A tryptophan on a helix marks the site considered here, on a DUF4476 domain-containing protein from Flavobacteriaceae. Around it, the target offers charged, polar and aliphatic side chains, along with a phenylalanine on a loop. The binder is a 116-residue nanobody. All structures and binding outcomes here are computed predictions, not laboratory measurements.

Target sequence: MKLTNDQFEASAYIFEKANGNKKTEYEEELIAESGLAELKPNELKIQIINGLNSGLYSDSNERISAYWTLSKIHDTNLIHDFRKWLKTEFENQEPLAVYQLMIALGNLEEPIFNKNRTGSAFNETELNLRDAENYLKSL

Starting binder: QLQLVESGGGLVQAGGSLRLSCTASGSTAYMGWFRQGPGKEREFVAVIIVKTGITYYVDSVKGRFTISRDNAKNTLYLQMNSLKSEDTAVYYCAATRSEDSPPLYWGKGTRVTVSS

Folding the sequences together gives this model.
């Protein structure tokens, strides 16, 4: 099923909690209200991946939320999926989605940004696209 | 659920000014404005980092638009001066709850029409 924006946020908190991070009262309330608290984290991960791969999330903001949420797992097995999605978002010239995947890959220690850059979603679009392209070509 | 409500759009003559407002229902980390002109893709206009007050603008609006925020009212503003016909668009308020690239929350938008 397609996740709402609040459910993506709750999913990120679920993944962070599974990694041992304490959550605030607000974050625990969002998890409880999401209807996702009964899912095992791995089941939730698979649901989000399947939604992305099946094209369930046609809006780039939905895909950005999904990428951000999956990045909270800190799972190096996702590097290949993030690379595949990065290639697609780059080809479609979706700079905000490209940026989010660059952050996800960077959090997994991939050399995604040019040296001395930490990146910015909003005002460094051309630099983000350049660095994403260079990373993809280096593979 | 974070809710964003825009206001202040309208019809204005070229060279005129307009001030948009956006009130958020909860805490935010980034707040900003995007716009979508007729037949165009939605584009970034301006953003403010709530914690630091640092701002960024698309080049086409630098010197004409000013983004600001009233922390006590949890309200974002966009002061638009020296308006041009190419500024005609639906303006969307956007926000994140986290600094590390979280989901963007969007308002429904407010229409700005710049006539010659």
């Amino acid at each position: 099923m397609k996740l709402t924006n609040d459910q993506f946020e709750a999913s990120a908190y679920i993944f962070e909690k599974a990694n041992g991070n304490k959550k605030t009262e607000y974050e625990e309330e969002l998890i409880a209200e999401s209807g996702l608290a009964e899912l095992k984290p791995n089941e939730l991960k698979i649901q989000i991946i399947n939604g992305l791969n099946s094209g369930l999330y046609s809006d780039s903001n939905e895909r950005i939320s999904a990428y951000w949420t999956l990045s909270k797992i800190h799972d190096t097995n996702l590097i290949h999926d993030f690379r595949k999605w990065l290639k697609t978002e780059f080809e479609n010239q979706e700079p905000l989605a490209v940026y989010q995947l660059m952050i996800a890959l960077g959090n997994l220690e991939e050399p995604i940004f040019n040296k001395n850059r930490t990146g910015s979603a909003f005002n460094e679009t051309e630099l983000n696209l350049r660095d994403a392209e260079n990373y993809l070509k280096s593979l | 659920q974070l809710q964003l409500v825009e206001s202040g759009g309208g019809l204005v003559q070229a060279g005129g000014s307009l001030r948009l407002s956006c009130t958020a229902s909860g805490s935010t980390a980034y707040m900003g404005w995007f716009r979508q002109g007729p037949g165009k893709e939605r584009e970034f206009v301006a953003v403010i980092i709530v914690k630091t007050g640092i701002t960024y603008y698309v080049d086409s609006v630098k010197g004409r638009f000013t983004i600001s925020r009233d922390n006590a009212k949890n309200t974002l503003y966009l002061q638009m001066n020296s308006l041009k016909s190419e500024d005609t668009a639906v303006y969307y308020c956007a926000a994140t709850r986290s600094e590390d690239s979280p989901p963007l929350y969007w308002g429904k938008g407010t229409r700005v029409t710049v006539s010659s």

Numbering runs sequentially along each chain and follows no antibody scheme. At the start, the binder's CDR3 loop meets that tryptophan, W68, through residues 100 to 103, while binder Y30, F34, F44 and V47 gather around target F122. Each mutant is built on, and compared with, the best design so far: the incumbent.

## D100→I

Here's the takeaway for D100→I: predicted binding deteriorates. The aspartate sits near the like-charged target E16, but it also hydrogen-bonds to target W68 and forms a salt bridge with K72. Isoleucine can make neither bond, and the mutant cannot be placed reliably. Those bonds probably outweigh the repulsion, and the aspartate stays.

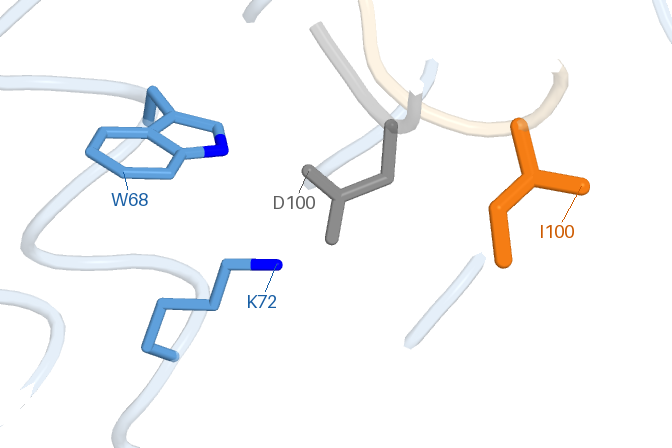
D100→I beside target W68 and K72, with the old side chain gray, the new one orange and target residues blue. Each close-up shows one of several predicted models, with close polar atoms joined by dashes; the text counts only contacts that most of the models share.

## P102→A

When you put P102→A into the binder, modelled affinity rises sharply. Proline rested on target W68; in a shifted pose, alanine lies against target L96 and makes a backbone hydrogen bond to Q100. Binder D100 also gains a backbone bond to target Q100, and binder S98 and S101 take over the packing against W68. Removing the proline ring frees a backbone NH and loosens the loop, which may permit this rearrangement. This mutant becomes the incumbent.

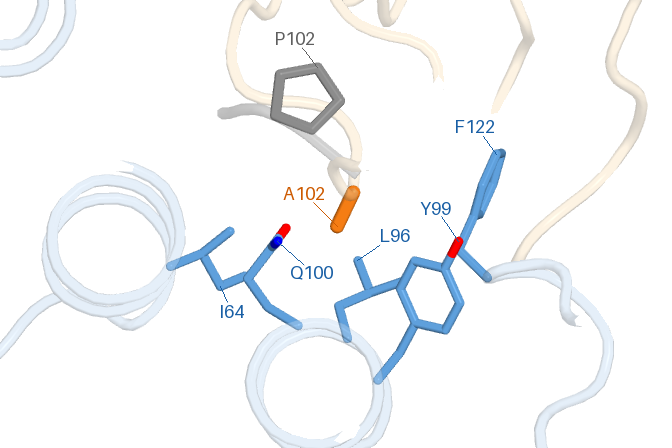
P102→A near target L96, Y99 and Q100, with the old binder laid onto the new pose.

## P103→A

Taken on its own, P103→A appears binding-neutral in the prediction. Position 103 trades target F122 for S65, and binder L104 gains a backbone hydrogen bond to target N61, while binder F34, F44 and S98 lose some packing. The gains and losses may cancel. The incumbent keeps its proline.

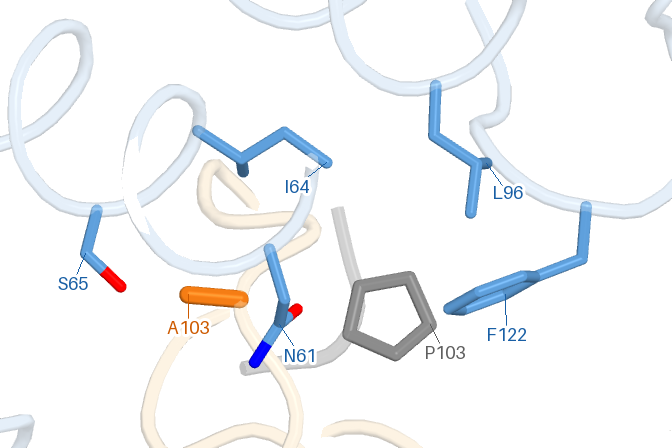
P103→A among target N61, S65 and F122.

## L104→I

Introduced into the binder, L104→I severely compromises predicted affinity. Leucine fits against target I64, S65 and W68, whereas the mutant has no dependable pose. Isoleucine is equally large and greasy but branches nearer the backbone, so shape is the likely problem. Leucine remains.

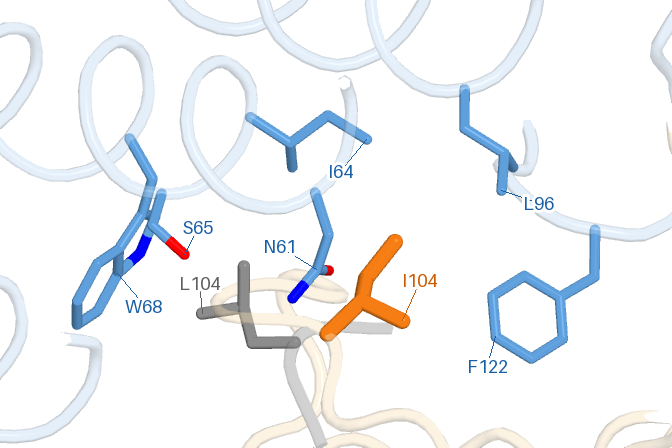
L104→I beside target I64, S65 and W68.

## S101→N

The takeaway for S101→N is that computed binding deteriorates badly. Serine tucks against target W68, and the larger amide may not fit there, though no trustworthy pose emerges to confirm this. Serine is kept.

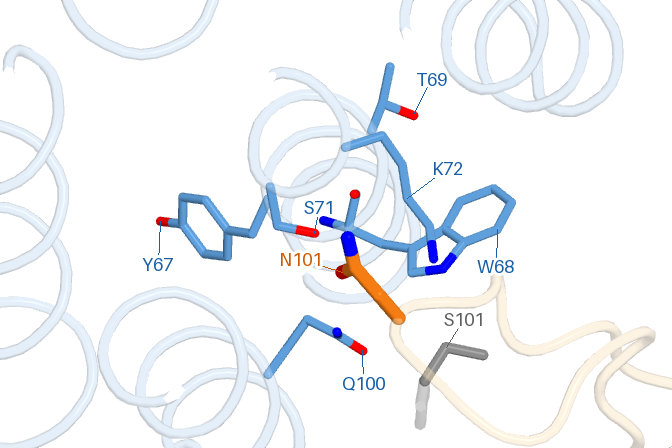
S101→N near target W68, K72 and Q100, with the mutant laid onto the incumbent's pose.

## A102→V

When you put in A102→V, expected affinity falls. Valine keeps alanine's contacts with target L96 and Q100 and adds I64, Y99 and F122, but binder D100 loses its backbone bond to target Q100. The added bulk may nudge the loop out of register, so touching more of the target need not help. Alanine stays.

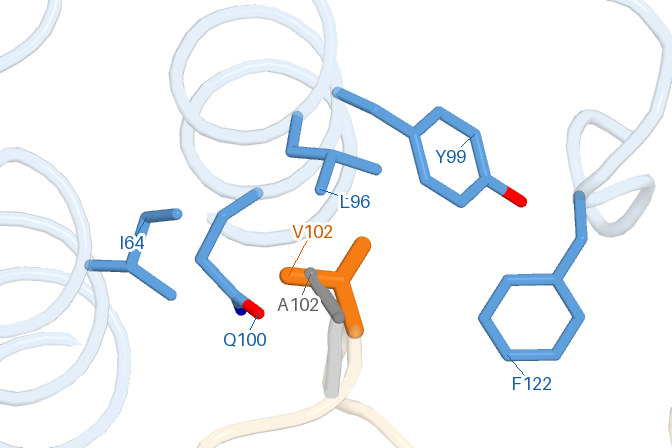
A102→V among target I64, L96, Y99, Q100 and F122.

## S98→Y

On its own, S98→Y is predicted to favor binding. Serine simply leaned on target W68. Tyrosine packs against both W68 and E9 and hydrogen-bonds to target E9 and Y13. A ring with a polar tip seems to suit this mixed surface, even though binder L104 loses contact with target I64. The tyrosine is carried forward.

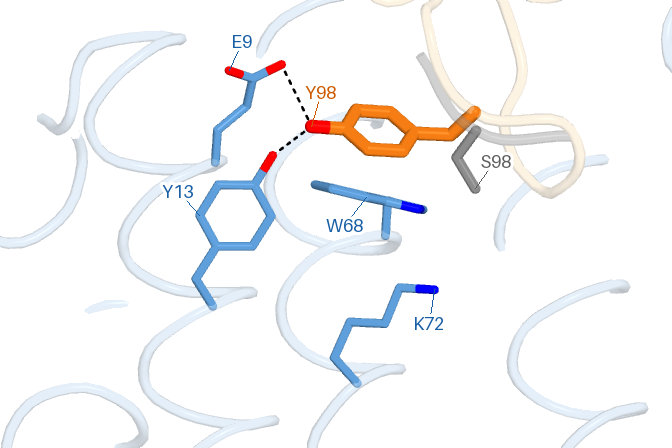
S98→Y with target E9, Y13 and W68.

## I49→D + K51→S + E99→L

Introduced together, I49→D + K51→S + E99→L give improved modelled affinity. None of these positions touches the target consistently, before or after. Elsewhere, binder L104 regains target I64 and binder F44 loses target F122. The contacts do not explain the gain, and no single mutation can take the credit. All three join the incumbent.

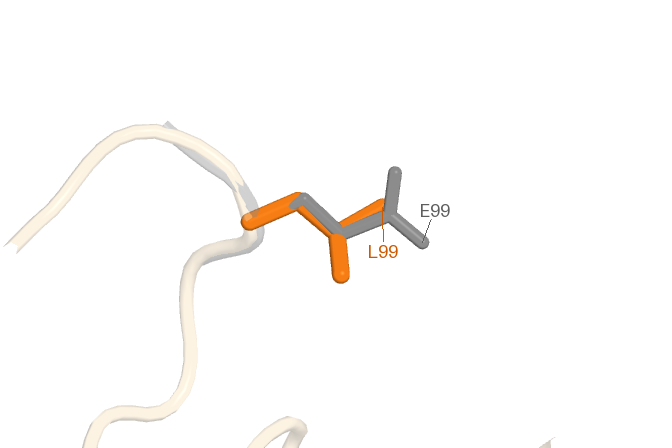
E99→L, with no target residue close enough to be drawn.

## V47→A + Y98→F + S101→G

Here's the takeaway for V47→A + Y98→F + S101→G: predicted binding deteriorates steeply. Alanine still reaches target F122. Phenylalanine keeps the tyrosine's packing but, lacking a hydroxyl, loses the bonds to target E9 and Y13. Glycine leaves target W68 and only grazes Y99 and Q100, while binder A102 abandons target L96, Y99 and Q100 for W68. Any of the mutations could contribute, and none is kept.

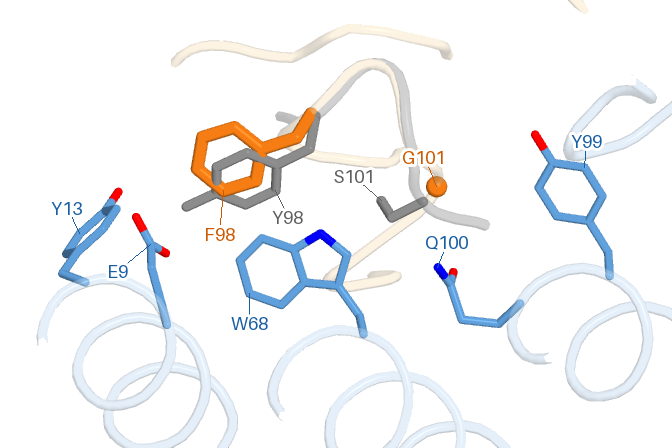
Y98→F + S101→G with target E9, Y13, W68, Y99 and Q100.

## S101→E

With S101→E in the binder, computed affinity falls a long way. Glutamate still lies against target W68, but binder Q1, L104 and Y105 lose contacts with target N5 or D6. As with asparagine, a larger side chain here may disturb how the loop sits. The incumbent stands.

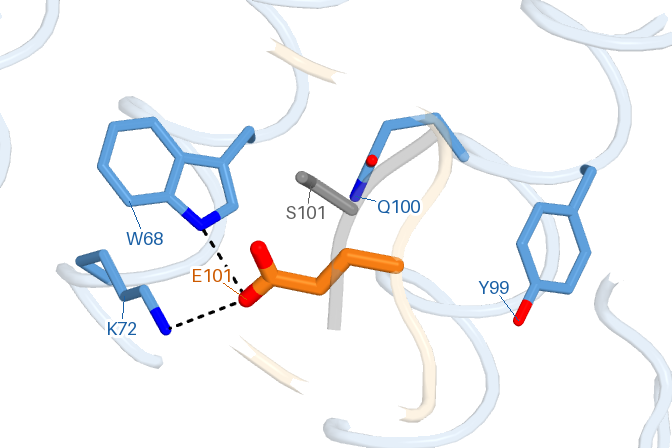
S101→E near target W68, K72, Y99 and Q100.

## P103→F

Taken alone, P103→F appears to disfavor binding strongly in the model. In this incumbent, proline touches target L96 and F122; phenylalanine keeps only F122. Binder Y56 gains target N123, but binder F34 loses F122, suggesting that the new ring competes with an existing contact. The mutation is dropped.

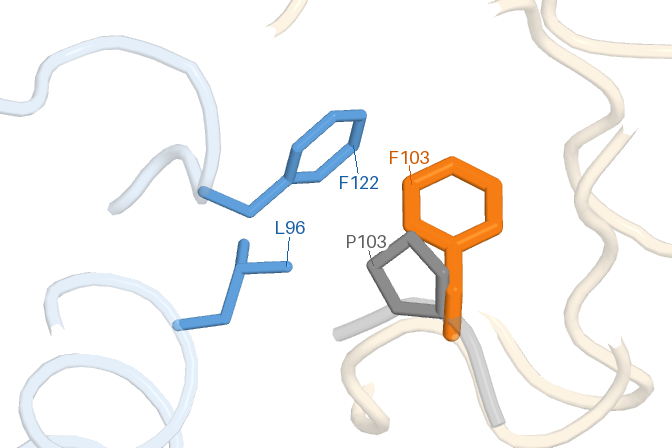
P103→F beside target L96 and F122.

## R97→N

Introducing R97→N compromises predicted affinity. Arginine forms a salt bridge with target E9, while the shorter, neutral asparagine finds no lasting partner. New packing by binder Y56 and A102 apparently cannot compensate, and arginine is retained.

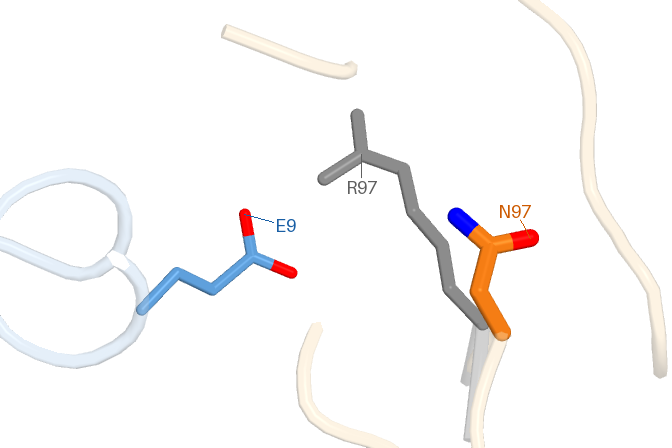
R97→N with target E9.

## Y98→W

For Y98→W, the takeaway is much poorer modelled binding. Tryptophan still covers target E9 and W68 but loses the hydrogen bonds to E9 and Y13. Backbone bonds from binder Q1 and L104 to target D6 and N5 also disappear. Together with the phenylalanine-containing mutant, this suggests that an aromatic ring alone is not enough. Tyrosine stays.

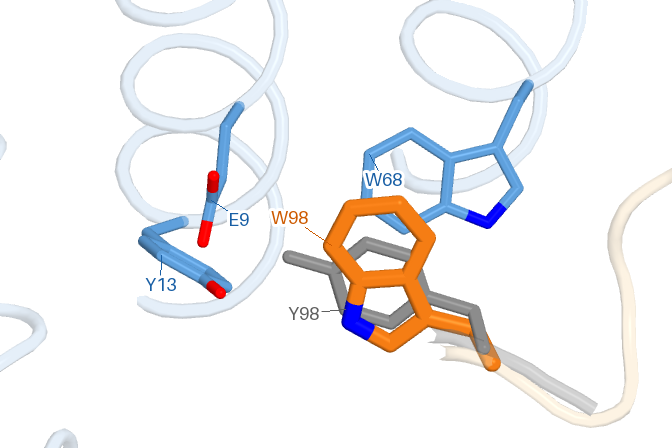
Y98→W against target E9, Y13 and W68.

## R97→G

When you put R97→G into the binder, expected affinity drops sharply. Glycine cannot pair with target E9, and the mutant's placement becomes uncertain. Both replacements of this arginine remove its charge; glycine may additionally make the loop too flexible. The incumbent is unchanged.

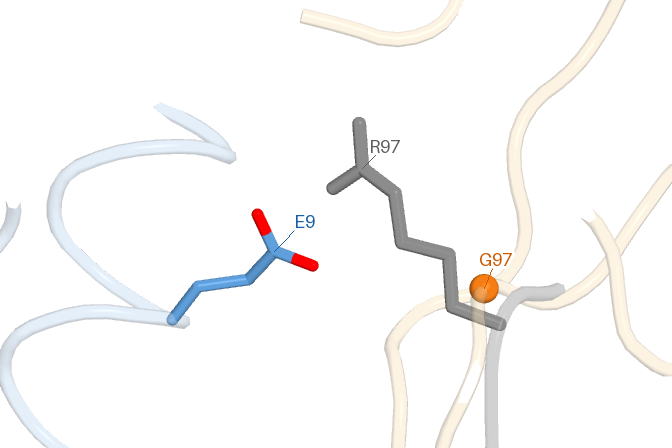
R97→G near target E9, with the mutant laid onto the incumbent's pose.

## P103→A in a new background

Taken on its own, P103→A is now predicted to disfavor binding. Alanine gives up proline's packing on target L96 and F122 and merely brushes N61, I64, S65 and Q100. Binder L104 switches its backbone bond from target N5 to N61. When this mutation was neutral, proline packed only against F122, so it may now have more to lose. The mutant is set aside.

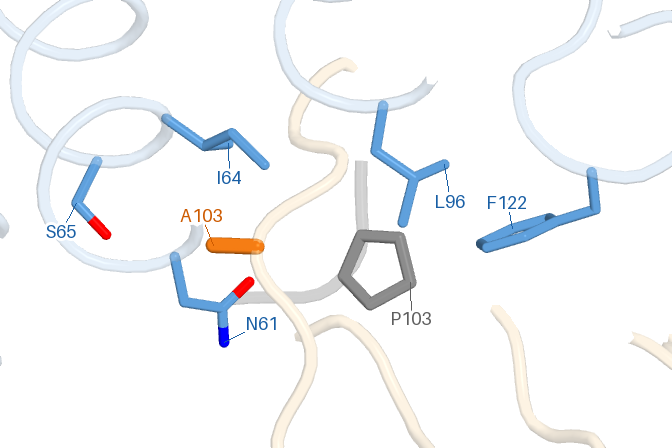
P103→A among target N61, I64, S65, L96 and F122.

## P103→Y

Introduced into the binder, P103→Y improves computed affinity. The pose shifts, and position 103 moves from target L96 and F122 to N61 and I64. Binder F44 and A94 pick up target F122, although binder F34 loses target L96 and binder S101 loses W68. Tyrosine's hydroxyl may favor a more polar location than phenylalanine took, leaving F122 to the binder's other residues, but no hydrogen bond from it is seen. The mutation is kept.

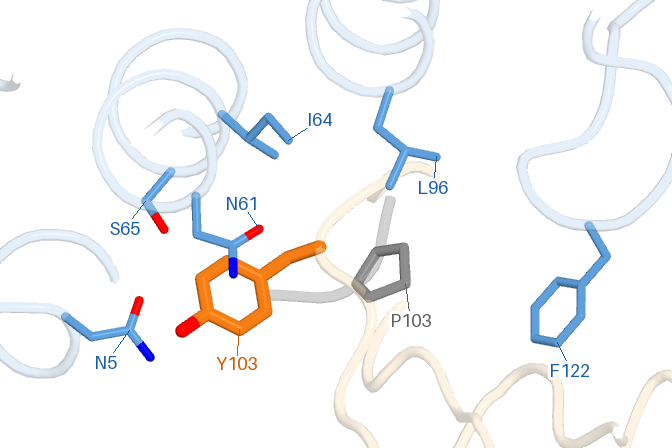
P103→Y near target N61, I64, L96 and F122.

## The resulting design

The best design overall carries I49→D + K51→S + S98→Y + E99→L + P102→A + P103→Y. It is predicted to bind far better than the start, with a confidently modelled interface.

Final binder: QLQLVESGGGLVQAGGSLRLSCTASGSTAYMGWFRQGPGKEREFVAVIDVSTGITYYVDSVKGRFTISRDNAKNTLYLQMNSLKSEDTAVYYCAATRYLDSAYLYWGKGTRVTVSS

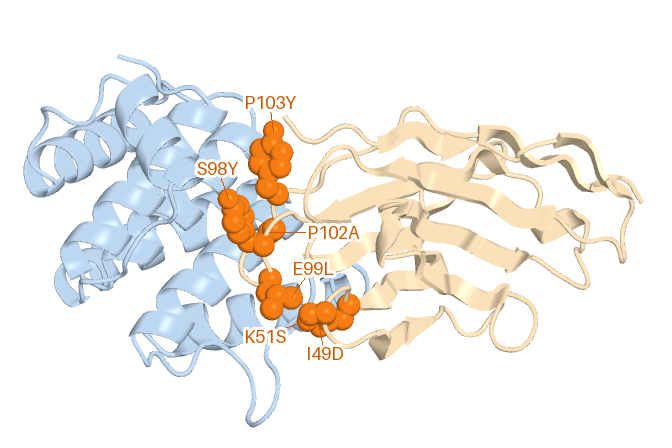
The final complex, with the target pale blue, the binder pale orange and side chains that differ from the start as orange spheres.

## What this target wants

The predictions favor a hydrophobic cradle for target F122, here formed by binder Y30, F34, F44, V47, A94 and L104. They also favor complementary charges: arginine at binder position 97 for target E9, and aspartate at 100 for target K72, with a hydrogen bond to W68.

Within the binder's loop, the preferred residues are tyrosine at 98, reaching target E9, Y13 and W68; a small serine at 101; alanine at 102, with a backbone bond to target Q100; and tyrosine at 103, against target N61 and I64.

The predictions argue against removing either salt bridge, enlarging position 101, or using tryptophan at 98, proline or valine at 102, phenylalanine or alanine at 103, or isoleucine at 104. At this site, close chemical relatives are often poor substitutes.